The binder covers a face of small ribosomal subunit protein uS11 made mostly of β-strands, together with neighbouring loops and a short helical stretch. The binder is a 94-residue minibinder with three helices, of which the first and third lie against the target.

Target sequence: MATVKKRKEKKSVYEGNVYIQATFNNTIVTVTDMKGNALSWASSGGLGFRGAKKSTPFAAQSVAETALQKAASYGLREVHVYVKGPGMGRENAIRSIGAMGLRVKSISDVTPIPHNGCRPRKTRRM

Starting binder sequence: MNPEAMFNLIDLIDEKASKLEDRVIAYIDRQGKVTDEEYAEIFKEIDDSRLEILKAVDEINEEKTEEEKAKVVEMGMDEMKARVLKAAEVKMNQ

Folding the sequences together gives this model.
Amino acid sequence: MATVKKRKEKKSVYEGNVYIQATFNNTIVTVTDMKGNALSWASSGGLGFRGAKKSTPFAAQSVAETALQKAASYGLREVHVYVKGPGMGRENAIRSIGAMGLRVKSISDVTPIPHNGCRPRKTRRM
Amino acid sequence: MNPEAMFNLIDLIDEKASKLEDRVIAYIDRQGKVTDEEYAEIFKEIDDSRLEILKAVDEINEEKTEEEKAKVVEMGMDEMKARVLKAAEVKMNQ
């Protein structure tokens, strides 16, 4: 009855979020549950890419694959994707999610709008 | 859930890790290796970042328990440590 109770219990996360930050200098992929608790974290620097290679499409693919492989043990099947930054690797990182067999339920670009990002837009009528 | 706050945390961790990576690479360029004392100083700087990281985590989701927040902080600090160690490994093998 309790023969497996002492084993480390694996957290199960069926649905989660994937955050892709693709700057000109680095690519970072973070996988979380729906509450924002991190399951895995990978970056091009953490994989040993250096200099300009840290922001290439290949580095971005490698980072995404690494983060999703680390998260796979949680049973992840469905993800919401959030992307920030103009970097060259954002498309490759997104494509890697689908190639890993995960269902992408949504993709949202949260890159700040440069012309209006700093200005409040609320109360314009008064 | 606040995705902008999550990206702010990611930016914070990346910025701090990148500075420490540069520091350890420069140290190896001058000294040929990293001493236990230099690692201890770097890891102390990571540990001193705990409260700043916690502030960023607080912005992600108001419904997180203190235990959940602490785990996210710990993962961010672990990422910084792993990046420093990887940077040193790569540099030493080049």

All structures and effects described here come from computation, and none has been measured experimentally. Each variant is built on and compared with the template, meaning the best design so far. Target residues are marked as such, and all other residues belong to the binder.

## Variant 1

What happens when E21F in helix 1, N61D in a loop and E79Q in helix 3 are made together?

The combination is predicted to impair binding, so the starting design remains the template. F21 packs against target R50, which the glutamate only grazed. However, D61 loses the hydrogen bond to the backbone of target K35, and Q79 loses the one to target S43. These losses may outweigh the new packing, though no single mutation can be blamed.

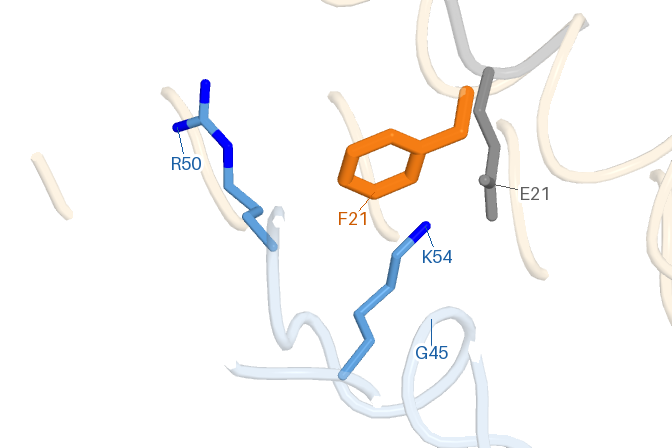
E21F near target G45, R50 and K54, with the old side chain in gray, the new one in orange and target residues in blue. Each close-up shows one of several predicted models, with close polar atoms joined by dashes; some don't hold up in repeat predictions, and the text doesn't count them.

## Variant 2

How does K86A, in helix 3, affect the design?

Predicted binding is essentially unchanged, and the mutation is not kept. The lysine rests on target G48, whereas alanine hardly reaches the surface. That contact apparently contributes little.

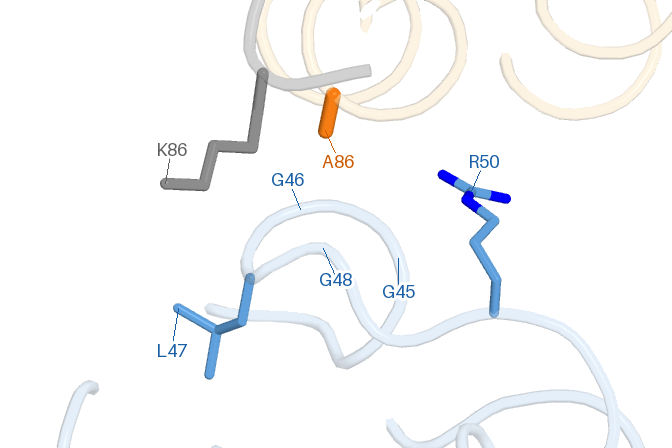
K86A beside target G45, G46, L47, G48 and R50.

## Variant 3

What comes of pairing K55R in helix 2 with V72T in helix 3?

This pair is predicted to improve binding and becomes the template. Neither residue at position 55 makes steady contact with the target. V72 only skims the surface, but T72 packs on target A38 and hydrogen-bonds to its backbone. Threonine is about the size of valine and adds a hydroxyl, which plausibly suits an exposed strand backbone, although this variant does not separate the mutations.

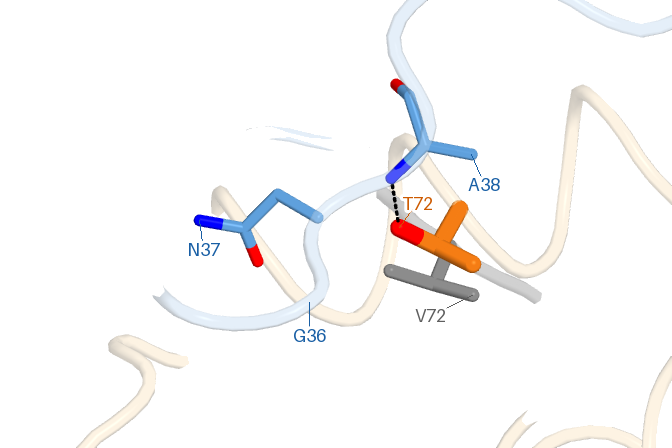
V72T beside target G36, N37 and A38.

## Variant 4

What is the effect of R83M in helix 3?

It is predicted to impair binding and is discarded. R83 lies near target K54, another positive charge, so a neutral residue might be expected to relieve repulsion. Yet methionine makes only glancing contact with target N26, S43, G45 and G46. The contacts do not explain why arginine does better.

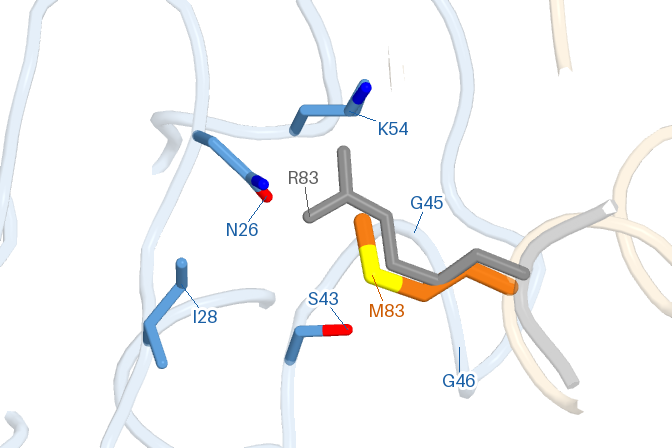
R83M among target N26, I28, S43, G45, G46 and K54.

## Variant 5

How does the binder respond to A82L in helix 3?

Binding is predicted to improve, and L82 joins the template. Alanine has no lasting target contact, while leucine reaches target G46. Glycine leaves its backbone exposed, so the longer side chain probably fills open space above it. Nearby, M75 gains packing on target W41.

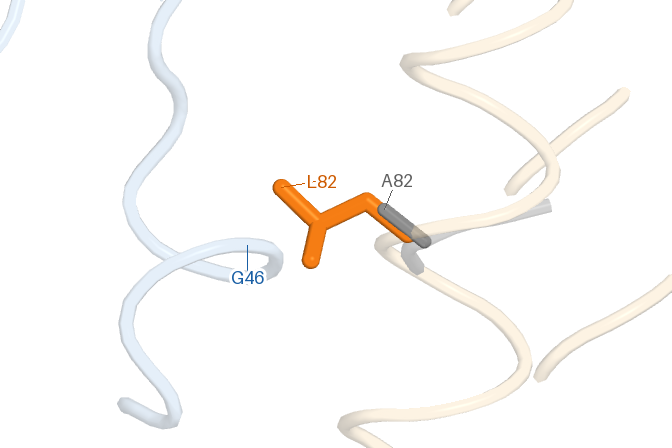
A82L beside target G46.

## Variant 6

What follows from combining D11E in helix 1 with M75I and R83M in helix 3?

The three mutations are predicted to impair binding, and the template stands. E11 keeps the salt bridge to target K84 but loses the hydrogen bond to target Q21. I75 still packs on target A38 and W41 but gives up target L39 and S40. R83M, already unfavorable alone, could account for the decline.

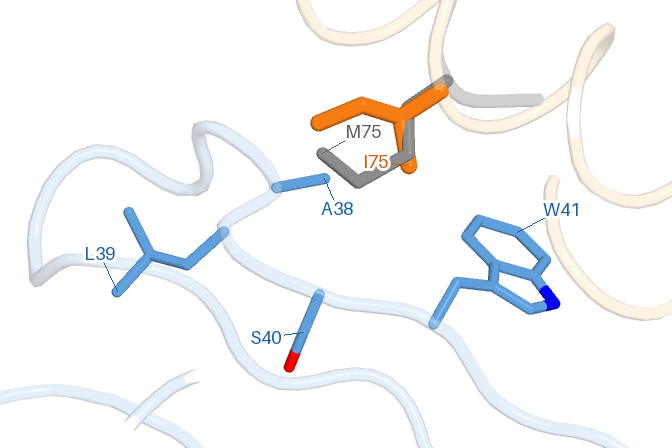
M75I over target A38, L39, S40 and W41.

## Variant 7

How do L9M and I13Y, both in helix 1, fare together?

They are predicted to impair binding severely, and neither is retained. Both positions pack on target W41 before and after, so their own contacts offer no clear explanation. The bulkier tyrosine or more flexible methionine may fit the tryptophan less well. Elsewhere, M6 loses target T30 and K86 loses target L47.

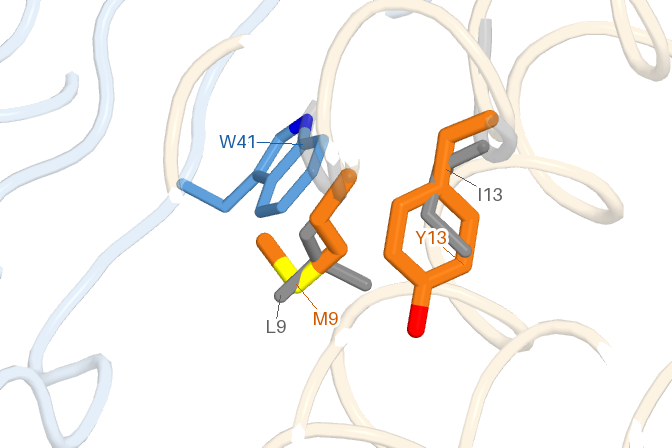
I13Y and L9M against target W41.

## Variant 8

What do M75I and R83M do when position 11 is left alone?

Again the mutations are predicted to impair binding, leaving the template as it is. As in variant 6, I75 loses target L39 and S40, and M83 scarcely meets the target. D11E is therefore not needed for a decline. Because R83M is unfavorable by itself, the effect of M75I remains open.

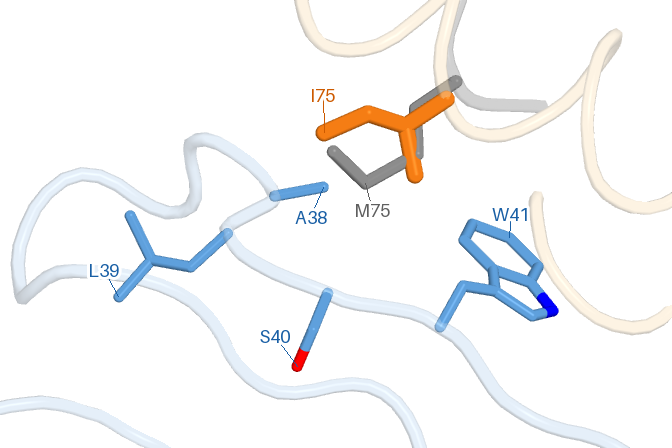
M75I beside target A38, L39, S40 and W41.

## Variant 9

What results from M6H in helix 1 together with V90I in helix 3?

Little changes in predicted binding, and the pair is not adopted. M6 packs on target Y19, T30, T32 and W41. Histidine retains packing only on target Y19 but hydrogen-bonds to target T30, possibly an even trade. I90 touches target G48 and R50, just as valine does.

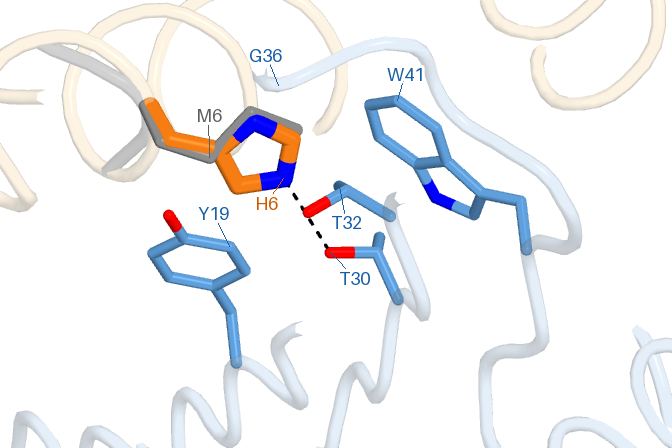
M6H among target Y19, T30, T32, G36 and W41.

## Variant 10

How does the design take F7L and D11W in helix 1, plus M75F in helix 3?

The set is predicted to impair binding sharply and is dropped. F7 lies across a broad patch formed by target Y19, I20, Q21, Y82, V83, K84 and V110. The smaller leucine reaches only target Y19, K84 and V110. W11 forfeits both the hydrogen bond to target Q21 and the salt bridge to target K84, while F75 loses target S40 and W41. Any of these losses could contribute.

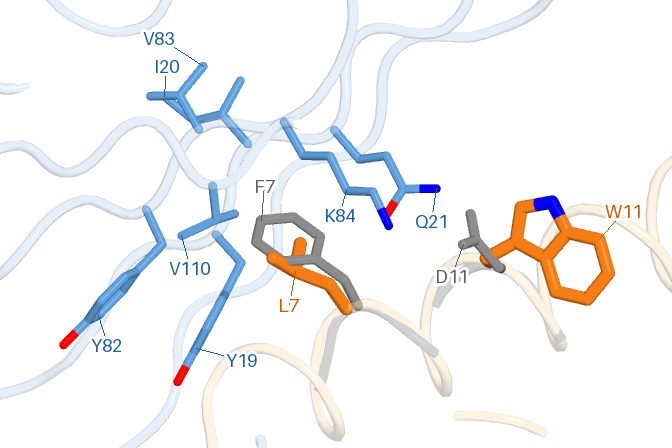
F7L and D11W over target Y19, I20, Q21, Y82, V83, K84 and V110.

## Variant 11

What is the outcome of E68D, T72D and R83K, all in helix 3?

Together they are predicted to impair binding greatly, so the template is unchanged. The shorter D68 gains a hydrogen bond to target N37 but loses the salt bridge to target K35. D72 still bonds to the backbone of target A38 but no longer packs there, and K83 only brushes the surface. The E21 salt bridge to target K54 and the L82 contact with target G46 also disappear. Preserving charge at positions 68 and 83 evidently does not preserve contacts.

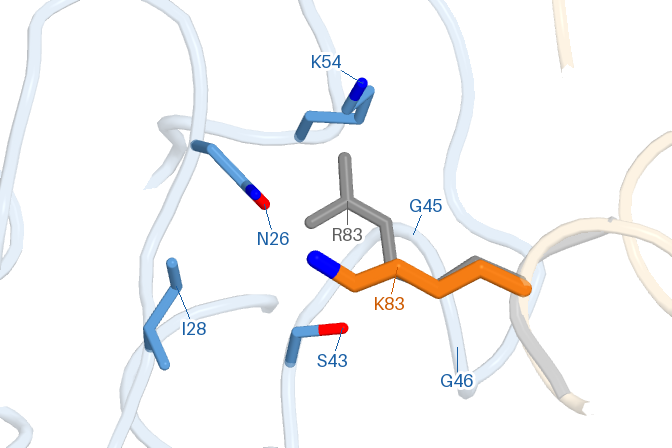
R83K among target N26, I28, S43, G45, G46 and K54.

## Variant 12

What if M6K in helix 1 accompanies L82I in helix 3?

This variant is predicted to impair binding and is set aside. K6 keeps target Y19 and T30 but loses target T32 and W41, whereas I82 still packs on target G46. A charge in a largely nonpolar site is a plausible cause, though the isoleucine may also matter.

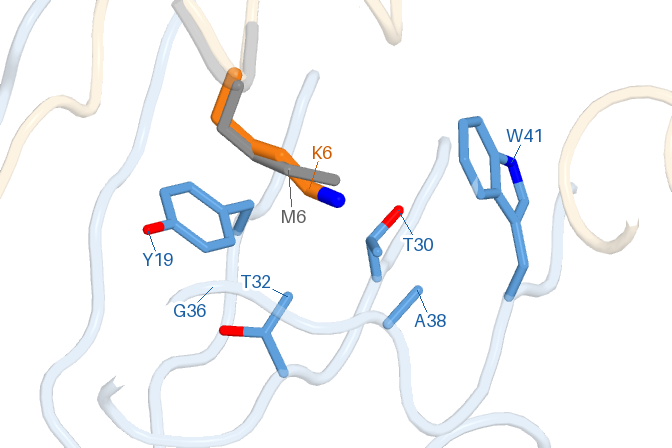
M6K among target Y19, T30, T32, G36, A38 and W41.

## Variant 13

What does T72V, which restores the starting residue, do on its own?

The reversal is predicted to impair binding, so T72 stays. Valine loses both the packing on target A38 and the hydrogen bond to its backbone. New hydrogen bonds from K64 and E68 apparently fail to compensate. With R55 still present, this isolates the threonine and supports it as a source of the gain in variant 3.

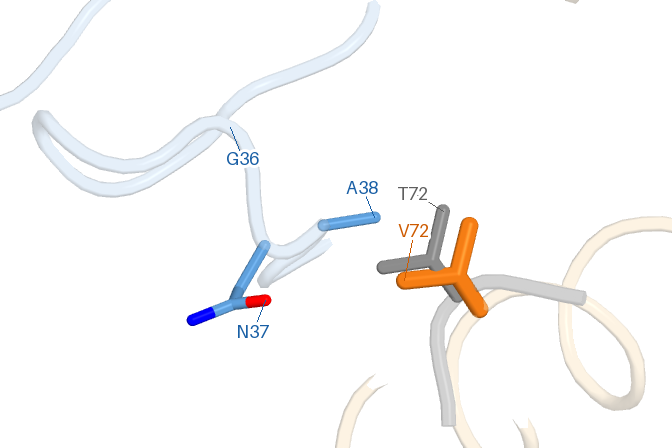
T72V beside target G36, N37 and A38.

## Variant 14

How does F7W in helix 1 work with R83E in helix 3?

The two are predicted to impair binding and are not carried forward. W7 covers the same target residues as phenylalanine. E83 removes the like charge near target K54 and hydrogen-bonds to target N26 and S43. These changes look harmless or helpful and do not explain the result, although M1 loses target K35 and P3 loses target Y82.

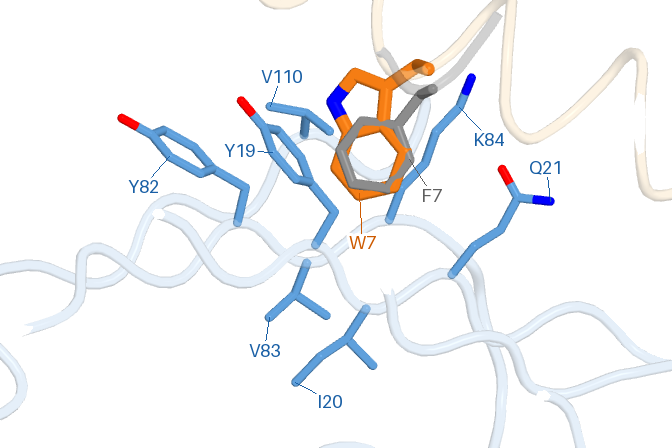
F7W over target Y19, I20, Q21, Y82, V83, K84 and V110.

## Variant 15

What effect does the loop mutation E63P have alongside E79Q in helix 3?

Predicted binding stays about level, and the template is retained. P63 makes a backbone hydrogen bond with target K35, which the glutamate hardly touched, while N61 loses its own bond to that residue. Q79 still packs on target W41 and swaps the hydrogen bond to target S43 for one to the tryptophan's backbone. The exchanges seem to balance.

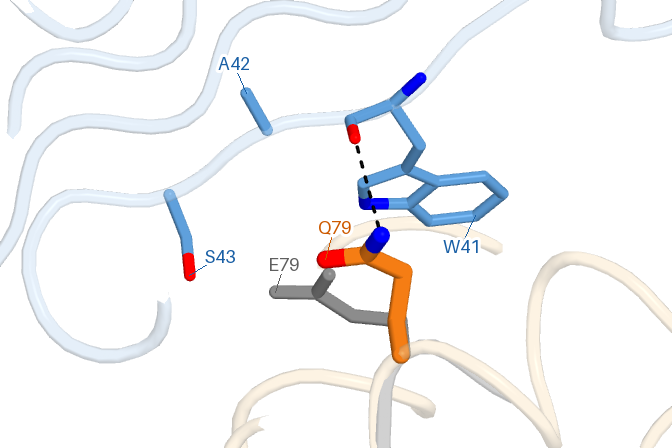
E79Q beside target W41, A42 and S43.

## Variant 16

What happens with P3H in helix 1 and both M75I and G76A in helix 3?

The trio is predicted to improve binding, and all three enter the template. P3 packs only on target Y82, whereas H3 packs on and hydrogen-bonds to both target Y19 and Y82, as a polar ring can. I75 loses target S40 but holds target A38, L39 and W41. A76 adds a methyl group against target W41, which glycine hardly contacted, and may also steady the helix. The credit cannot be divided, but M75I is clearly compatible with a predicted gain.

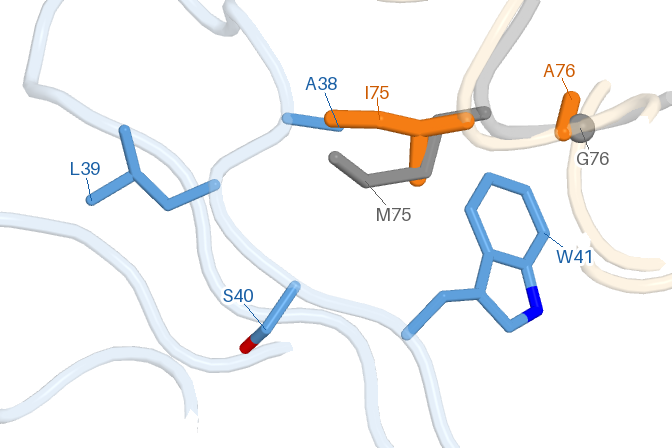
M75I and G76A against target A38, L39, S40 and W41.

## Variant 17

How do H3V, I10Y and D14L, all in helix 1, change the picture?

They are predicted to impair binding markedly, and none is kept. V3 and L14 preserve packing but give up hydrogen bonds, to the two target tyrosines and to target N26 respectively. Y10 adds contact with target Y19 and hydrogen bonds to target T30, yet M6 loses its packing on that threonine. Lost polar pairings, crowding by the new tyrosine, or both may be responsible.

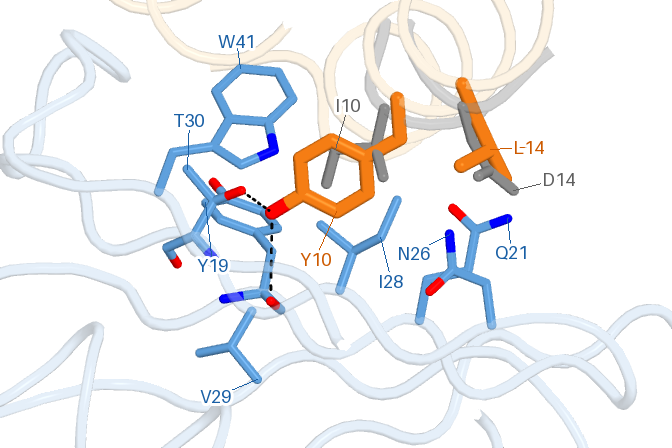
I10Y and D14L over target Y19, Q21, N26, I28, T30 and W41.

## Variant 18

What results from M1Q at the N-terminus with E68Q and I75M in helix 3?

These mutations are predicted to impair binding substantially, and the template stays. The binder shifts on the target, and none of the new residues makes steady contact. Position 1 loses target K35 and G36, position 68 loses target N37 and its salt bridge to target K35, and position 75 loses all its packing. Methionine packs well at 75 in earlier templates, so that loss may reflect the shift itself.

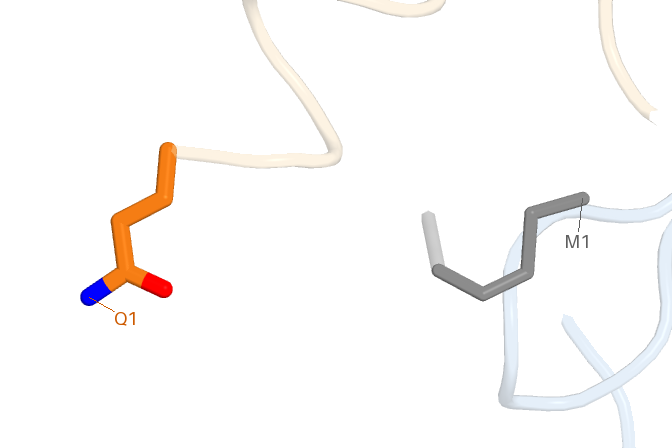
M1Q, with the old binder laid onto the new pose and no target residue close enough to be drawn.

## Variant 19

What do K71G and L82N, both in helix 3, do?

Predicted binding is much the same, and the pair is not taken up. Position 71 has no steady target contact either way. N82 replaces packing on target G46 with a hydrogen bond to its backbone, suggesting that either kind of contact can serve here.

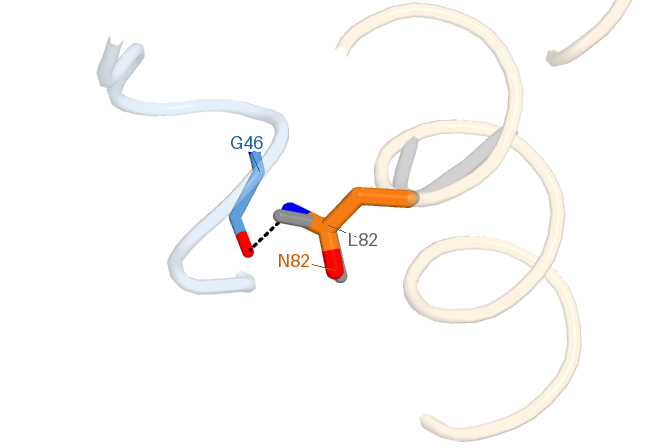
L82N beside target G46.

## The best design and what the target favors

The best design overall is variant 16, which carries P3H, K55R, V72T, M75I, G76A and A82L. It is predicted to bind far better than the starting design, and its interface is modelled with confidence.

Final binder sequence: MNHEAMFNLIDLIDEKASKLEDRVIAYIDRQGKVTDEEYAEIFKEIDDSRLEILRAVDEINEEKTEEEKAKTVEIAMDEMKLRVLKAAEVKMNQ

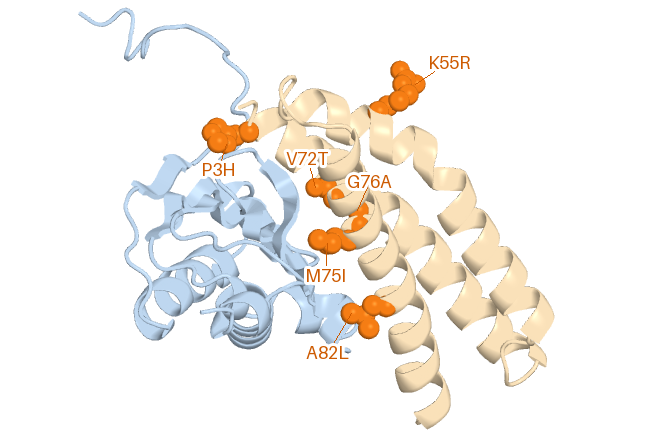
The whole final complex, with the target in pale blue, the binder in pale orange and side chains that differ from the start as orange spheres.

The predictions favor a nonpolar core with well-placed polar contacts around it. F7 spans the patch around target Y19 and Y82, with M6 and I10 alongside. L9, I10, I13, I75 and A76 surround target W41 with aliphatic side chains. Among the polar contacts, H3 pairs with the two target tyrosines, D11 with target Q21 and K84, D14 with target N26, and E68 with target K35. Most of these preferences rest on combined mutations.

The clearest single-position evidence favors threonine at 72 for the backbone of target A38, a side chain at 82 long enough to reach target G46, and arginine over methionine at 83 despite the nearby positive charge. Positions 86 and 90 appear more tolerant.

The predictions discourage resizing F7, putting tyrosine at 10 or 13, placing a charge at 6, or sacrificing the salt bridges at 11 and 68, although each was tried only alongside other mutations.